User: The target is a ribonuclease HI family protein from a Deltaproteobacteria bacterium.

Target sequence: MTAAVPDTGGLLIYTDGACRGNPGPSGAGWVICTAAGKVLGQGCAFLGHRTNNEAEYLAAAMGLTAAQQFHVDRVTLCADSQLLVRQVQGQYQVRNARILPLYRALMQVAATYRQFSARHVYREQNAAADAQANRGIDTRPQGAAP

Starting minibinder: MKKKGKSKEEKEKEKERKKREDLYVILIFFNIFAAALKALKKRIKESGGNGPPELIEELRKLAKMRINFFKIFLEDMNQ

Backbone model:
């Protein structure tokens, strides 16, 4: 990894799924950055009751979809789920019936980019996306009064 | 409800809840996608109204992706 070299042609898309219980109330978070670290956009969503893995996939798909507004050729999905990253890279098979449609949706969005790759990042490197995912849970948009 | 696990009525209610939560997620994707299309249309307009061919092709790809997204979720929800 080369530090401090501007790359205005590519984006890093940090995504994270949060889950309070597995399954449990879940949120998606994403943060879209230039290689230099400038945040171009971010967001969150409440996902209803999902497993950890479902939340991770939904967050990745939402982040990639949101990044389309910037019309760039190259994106790197940055996630702290090793399983997701390896499945997206084609190294591990997706066998879970609940995950397979989410995997297909994610790969459809990824295919809209001319250059797509996925990278594992450690949790400490993904803190902003994690904060967004938890915000998605805390802002329960569909909840009736408790 | 008087069952240890799930009665037919409880299974139907849980199926409806999952369908509602999936529809809500679809709406979130739709809103994110709409924002991306709006931003792309703005960029095309700012480049003189017709934009280069790669921007037009990007618009087509986004439209196709939306159709495939709905197919995946709708097929998964109901058969």
């Amino acid at each position: 990894m080369t530090a401090a070299v501007p790359d205005t042609g590519g984006l890093l898309i940090y995504t994270d799924g949060a889950c309070r219980g597995n399954p449990g109330p879940s949120g998606a978070g994403w943060v879209i950055c230039t290689a230099a670290g400038k945040v171009l956009g971010q967001g969150c969503a409440f996902l209803g009751h999902r497993t950890n893995n479902e939340a991770e996939y939904l967050a990745a798909a939402m982040g990639l979809t949101a990044a389309q507004q910037f019309h760039v050729d190259r994106v790197t999905l940055c996630a702290d789920s090793q399983l997701l990253v390896r499945q997206v890279q084609g190294q591990y098979q997706v066998r879970n019936a609940r995950i397979l449609p989410l995997y297909r949706a994610l790969m459809q969005v990824a295919a809209t980019y001319r250059q797509f790759s996925a990278r594992h990042v450690y949790r400490e490197q993904n803190a902003a996306a994690d904060a967004q995912a938890n915000r998605g849970i805390d802002t329960r948009p569909q909840g009736a009064a408790p | 409800m008087k069952k240890k696990g799930k009665s037919k009525e409880e299974k139907e209610k849980e199926k409806e809840r999952k369908k509602r939560e999936d529809l809500y997620v679809i709406l979130i994707f739709f809103n994110i996608f709409a924002a991306a299309l709006k931003a792309l249309k703005k960029r095309i307009k700012e480049s003189g109204g017709n934009g280069p061919p790669e921007l037009i092709e990007e618009l087509r790809k986004l439209a196709k992706m939306r159709i495939n997204f709905f197919k995946i979720f709708l097929e998964d929800m109901n058969q």

Model: All structures and effects described here come from structure prediction, and none rests on a binding measurement.

User: What does E21F/L40R do to the binder?

Model: Predicted affinity is much lower, with no reliable binding pose. In the starting design, Glu21 on the first helix hydrogen-bonds to the target's His49 and Arg50, while Leu40 rests against target His71. A phenylalanine side chain cannot make such bonds, which may matter, though Arg40 could share the blame.

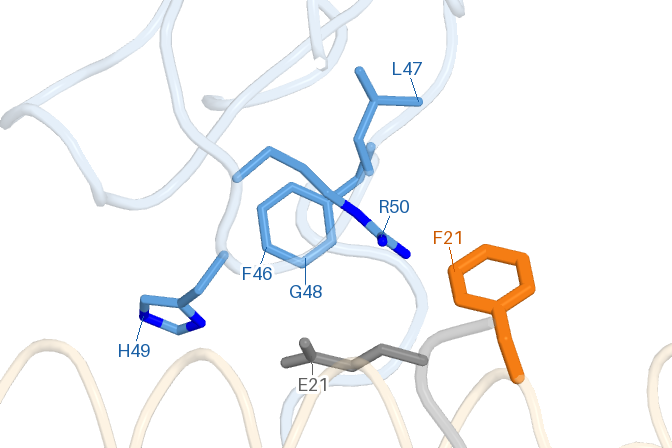
E21F overlaid on the earlier pose near target Gly48, His49 and Arg50, with the old side chain gray, the new one orange and the target blue. Only one of the repeated predictions is pictured each time, with dashes for its possible hydrogen bonds; the text follows the consensus of the predictions, so the two can differ.

User: How about K19L/A36L?

Model: This pair is expected to reduce affinity sharply, and the binder has no dependable placement. Its Lys19 had no stable contact, and Ala36 lay against target Gln68 and Gln69. These contacts don't reveal which mutation is responsible.

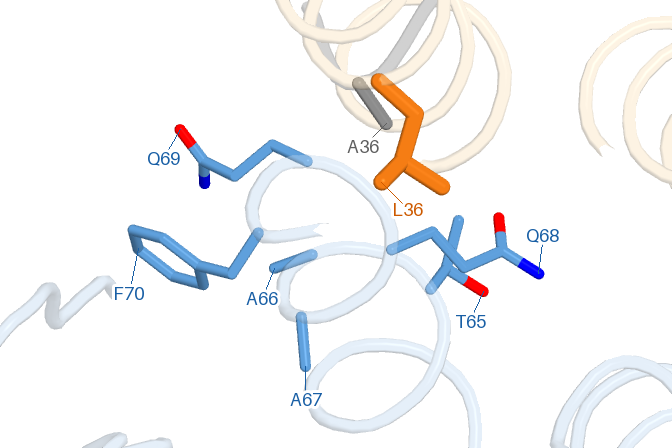
A36L overlaid on the earlier pose near target Thr65, Gln68 and Gln69.

User: And K18N/F29L?

Model: Predicted affinity is lower, and the pose is uncertain. Asn18 removes a positive charge near target Arg98, which seems harmless. Binder Phe29, however, covered target Leu58, Ala61 and Met62, and the smaller leucine may fill that hydrophobic patch less well.

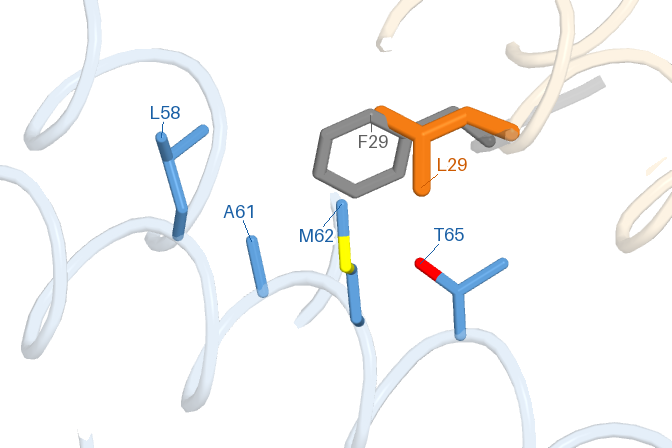
F29L overlaid on the earlier pose near target Leu58, Ala61 and Met62.

User: What happens with E21I/A39L/I72V?

Model: A large drop in affinity is predicted, with no trustworthy pose. Binder Ala39 touched target Gln69, and Ile72 on the second helix met target Pro101, Arg104 and Ala105. My main suspect is Ile21, another nonpolar replacement for a hydrogen-bonding side chain, but it is not tested alone.

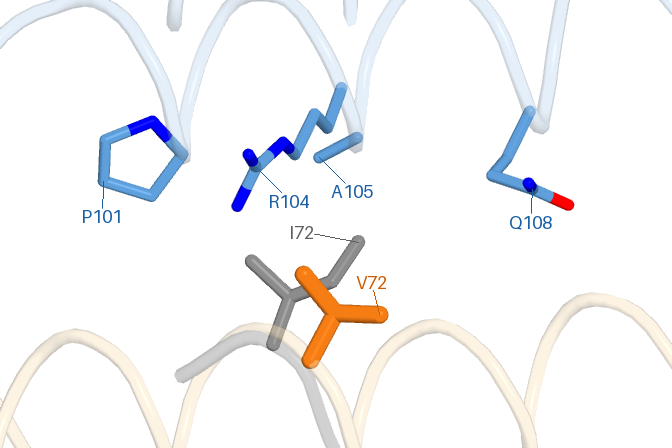
I72V overlaid on the earlier pose near target Pro101, Arg104 and Ala105.

User: What about E21D/I32M?

Model: Predicted affinity is higher, and this becomes the working design. Asp21 gives up the bond to the side chain of target His49 but keeps the backbone bonds with His49 and Arg50. Met32 meets the same target residues as isoleucine: Trp30, Met62, Thr65 and Ala66. Binder Phe29 trades target Leu58 for Thr65. The shorter acid or the flexible methionine may let the helix settle better.

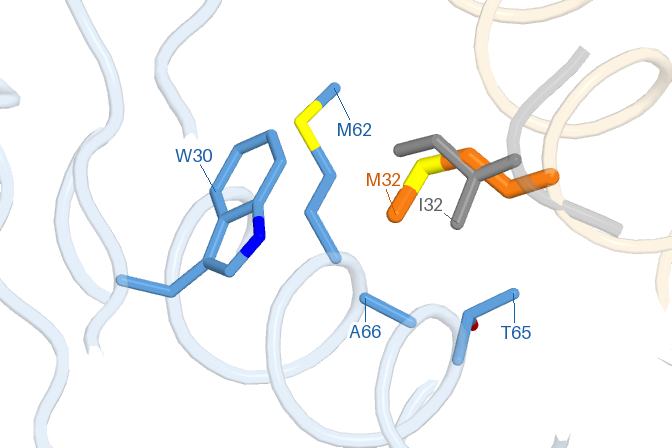
I32M beside target Trp30, Met62, Thr65 and Ala66.

User: How does K18W/N31F/M65A compare with that?

Model: It is expected to reduce affinity greatly. Trp18 gains contact with target Arg98, and Phe31, like the asparagine, has no stable partner. Binder Met65 lay across target Gln108, Val109 and Thr112, whereas alanine only grazes Gln108 and Thr112. That lost packing is the likeliest cause.

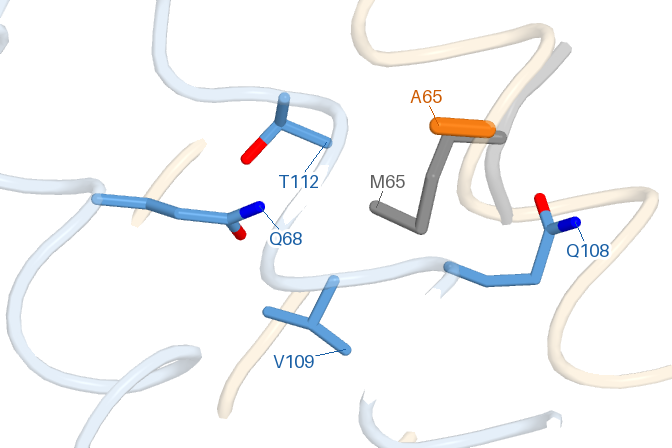
M65A beside target Gln108, Val109 and Thr112.

User: What is the effect of D22N/M32D?

Model: Predicted affinity falls steeply, and no convincing pose remains. Asn22 lacks the charge behind the salt bridge to target Arg50, while Asp32 brings a charge to the largely nonpolar patch around target Trp30 and Met62. Either could be costly.

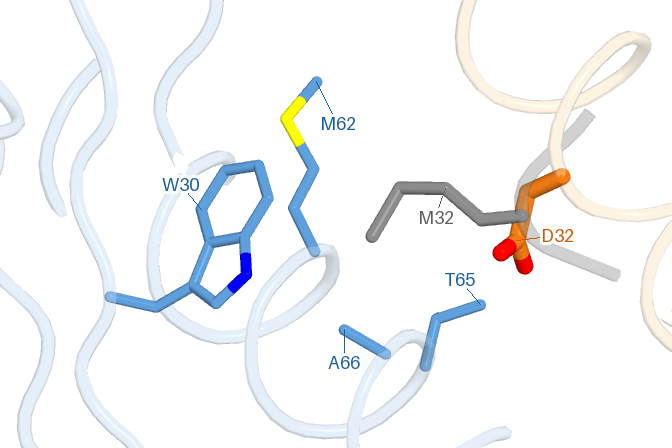
M32D with target Trp30, Met62, Thr65 and Ala66.

User: And L27I/I28W/A36Y?

Model: Predicted affinity is lower. Binder position 27 stays out of contact. Trp28 leaves target Ala45 and reaches Trp30, Met62 and Thr65, while binder Met32 loses Trp30 and Met62. Tyr36 extends beyond target Gln68 to Gln69 and His71, and binder Leu40 loses a backbone bond to His71. The large rings appear to displace their neighbors' contacts.

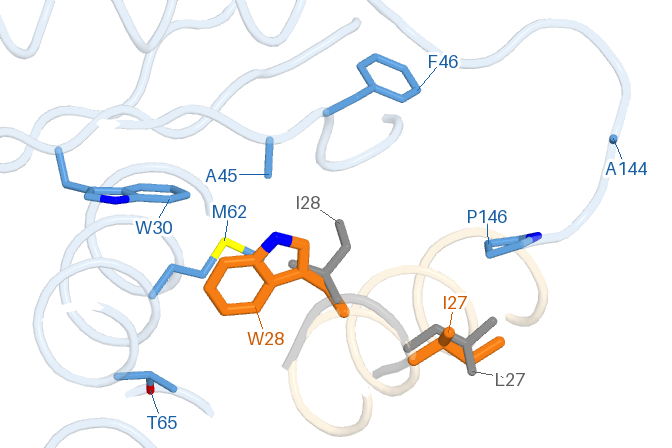
I28W and L27I near target Trp30, Ala45, Met62 and Thr65.

User: What does F30R/R43Q/N68K give?

Model: It is expected to enhance affinity, so all three mutations join the working design. The contacts don't explain the gain. Arg30 has no stable partner, Lys68 touches target Gln108 as asparagine did, and Gln43 stays against target His71, although hydrogen bonds to it from binder positions 43 and 58 disappear.

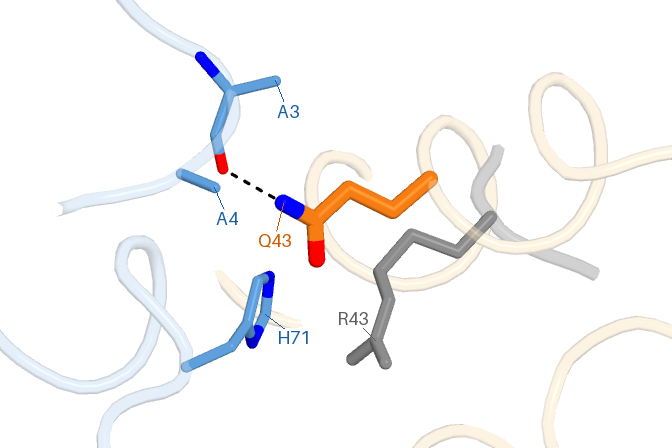
R43Q near target Ala3, Ala4 and His71.

User: How does D21S/I72T/D76S fare?

Model: Predicted affinity is far lower. Ser21 keeps the backbone bonds with target His49 and Arg50, and Ser76 still touches target Pro101. Thr72 hydrogen-bonds to target Gln108 but loses isoleucine's contacts with Pro101 and Arg104. The new bond may be a poor exchange for nonpolar packing, and losing Asp21's charge near Arg50 could also count.

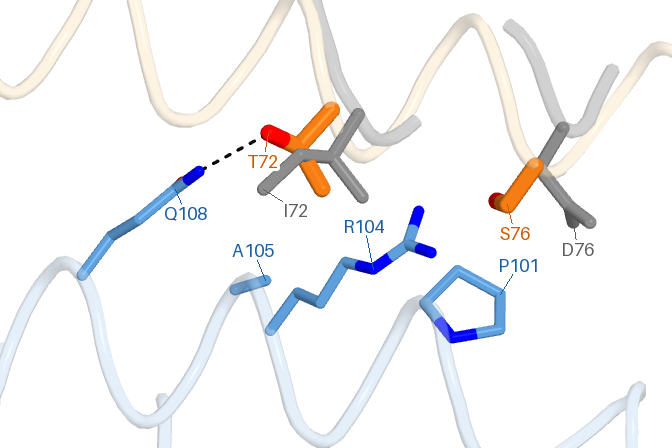
I72T and D76S beside target Pro101, Arg104, Ala105 and Gln108.

User: What about Y24R/E58I?

Model: Predicted affinity is essentially unchanged, so the working design stays. Arg24 leans on target Phe46 as tyrosine did, Ile58 only brushes target His71, and binder Val25 gains target Leu58. Both mutated positions seem tolerant.

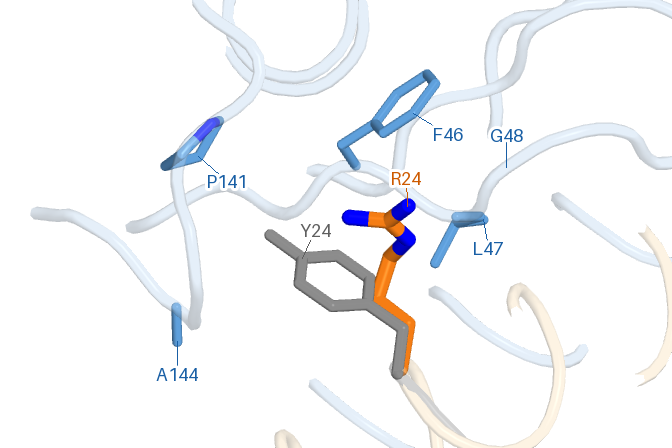
Y24R near target Phe46, Leu47 and Gly48.

User: And A39G/M65L?

Model: These are expected to reduce affinity. Gly39 loses the contact with target Gln69, and glycine tends to destabilize helices. Leu65 keeps methionine's three partners, but binder Lys61 loses its bond to the backbone of target Thr112, perhaps because the branched side chain fits differently.

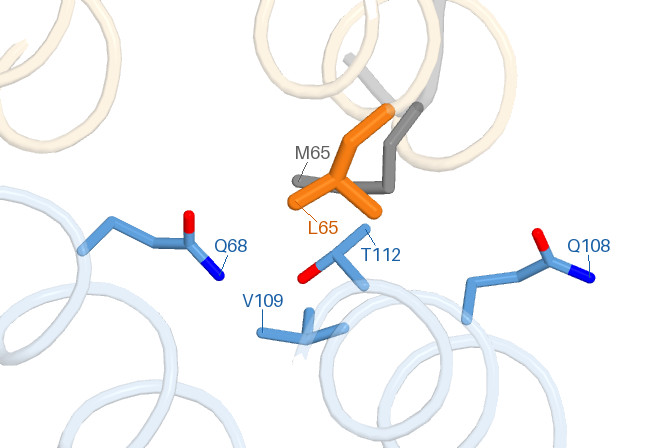
M65L beside target Gln108, Val109 and Thr112.

User: What follows from D21N/D22S/V25E?

Model: Predicted affinity is much lower, and the model cannot place the binder reliably. Both acids near target Arg50 are gone, including the salt-bridging Asp22, and a charge replaces Val25, which sat against target Leu47. The two effects cannot be separated here.

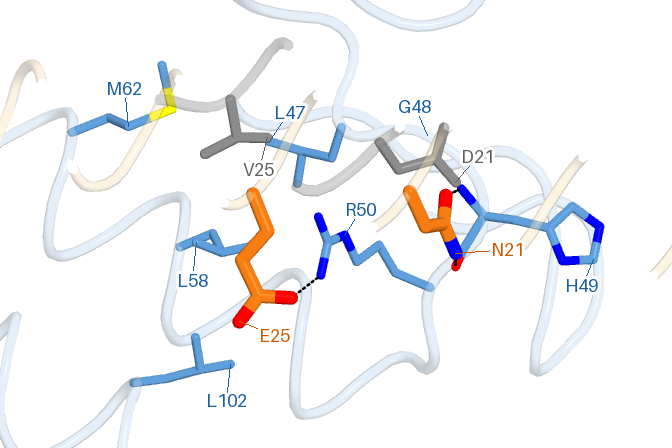
D21N and V25E with target Leu47, His49, Arg50 and Leu58.

User: What does A36L/D76A do?

Model: Predicted affinity is higher, and both mutations are carried forward. Where alanine touched only target Gln68, Leu36 spans Thr65, Gln68 and Gln69, plausibly filling spare room. Ala76 keeps target Pro101, a nonpolar ring that may prefer an uncharged neighbor. Binder Glu58 regains its bond to target His71, while binder Met32, Ala39 and Leu40 lose Trp30, Gln69 and His71, respectively. The earlier setback with A36L therefore probably reflects K19L or the different background.

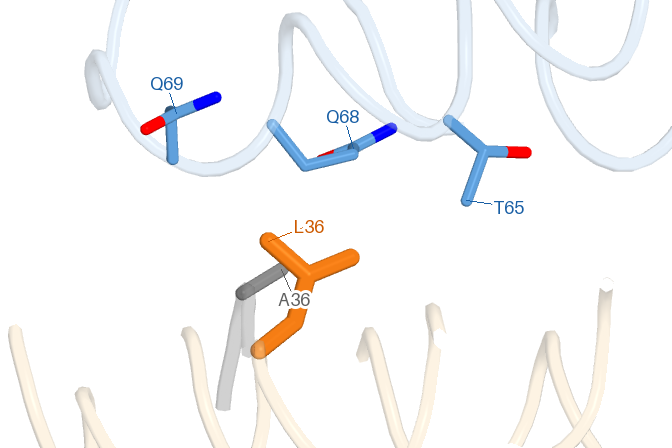
A36L beside target Thr65, Gln68 and Gln69.

User: How about K18Q/N31G?

Model: Expected affinity stays about level, and neither mutation is kept. Gln18 makes fuller contact with target Arg98 than lysine did, and binder position 31 still has no stable partner. Neither seems central to the interface.

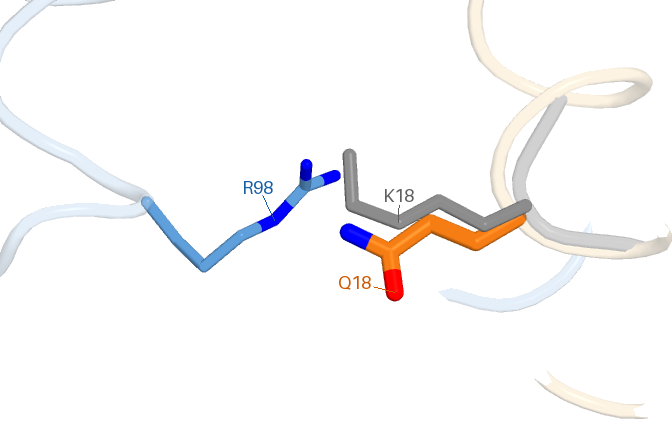
K18Q beside target Arg98.

User: And V25K/F69I?

Model: The pair is expected to reduce affinity severely, leaving no credible pose. Binder Val25 nestled against target Leu47 and Leu58, an unfavorable place for a charge. Phe69 covered target Ala105 and Val109, which the smaller isoleucine may struggle to do. Both could contribute.

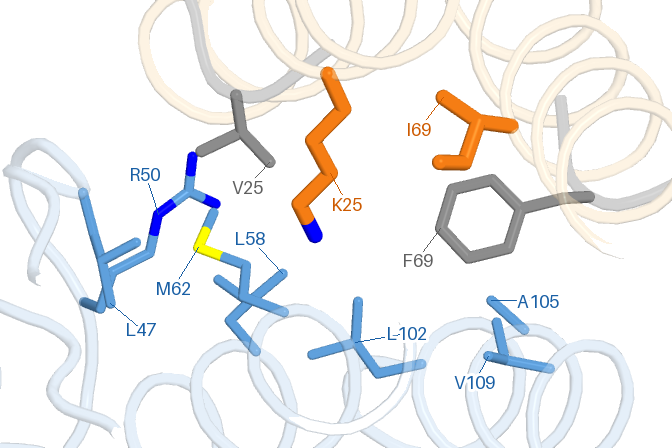
V25K and F69I overlaid on the earlier pose near target Leu47, Leu58, Ala105 and Val109.

User: What happens with Y24H/I72V?

Model: Predicted affinity is about the same, so the working design stands. His24 swaps packing against target Phe46 for a hydrogen bond to its backbone. Val72 loses target Gln108 but holds Pro101, Arg104 and Ala105, suggesting that a smaller nonpolar side chain suffices.

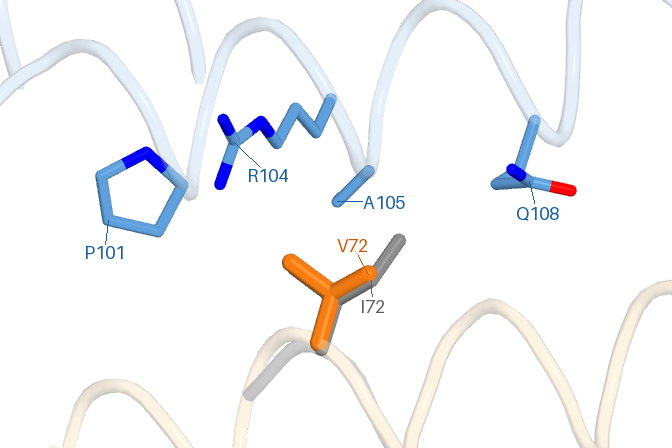
I72V beside target Pro101, Arg104, Ala105 and Gln108.

User: Which design is best overall, and what does this target want?

Model: The best is the working design from the A36L/D76A step, carrying E21D/F30R/I32M/A36L/R43Q/N68K/D76A. Its modelled interface is confident, and its predicted affinity is far higher than at the start.

Final sequence: MKKKGKSKEEKEKEKERKKRDDLYVILIFRNMFAALLKALKKQIKESGGNGPPELIEELRKLAKMRIKFFKIFLEAMNQ

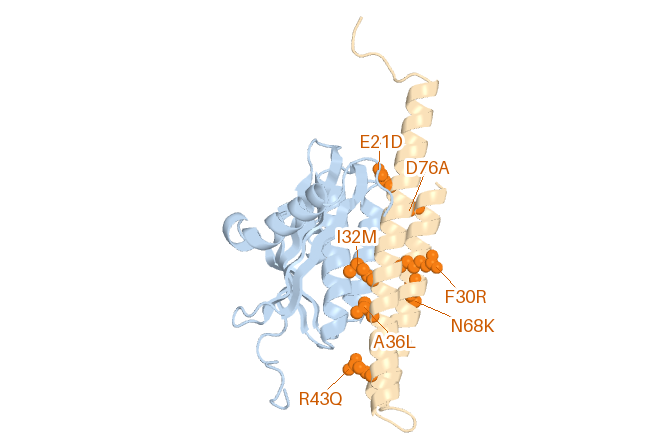
The final complex, with the target pale blue, the binder pale orange and the side chains that differ from the start as orange spheres.

The predictions favor a hydrophobic face with an acidic end, though every step combines mutations, so individual roles are inferred. On the binder's first helix, Asp21 bonds with the target backbone at His49 and Arg50, and Asp22 pairs with Arg50. Val25, Ile28, Phe29, Met32, Phe33 and Leu36 then supply nonpolar side chains along the target surface from Leu47 across Met62 to Gln69.

The second helix does best with methionine at 65, phenylalanine at 69 and 73, isoleucine or valine at 72, and alanine at 76, facing the target helix from Pro101 to Thr112. Binder positions 24 and 58 appear more flexible in what they accept.

The predictions argue against removing the acids at 21 and 22, placing charges at 25 or 32, crowding 28 and 36 with large rings, shrinking 29, 65 or 69, and making 72 polar.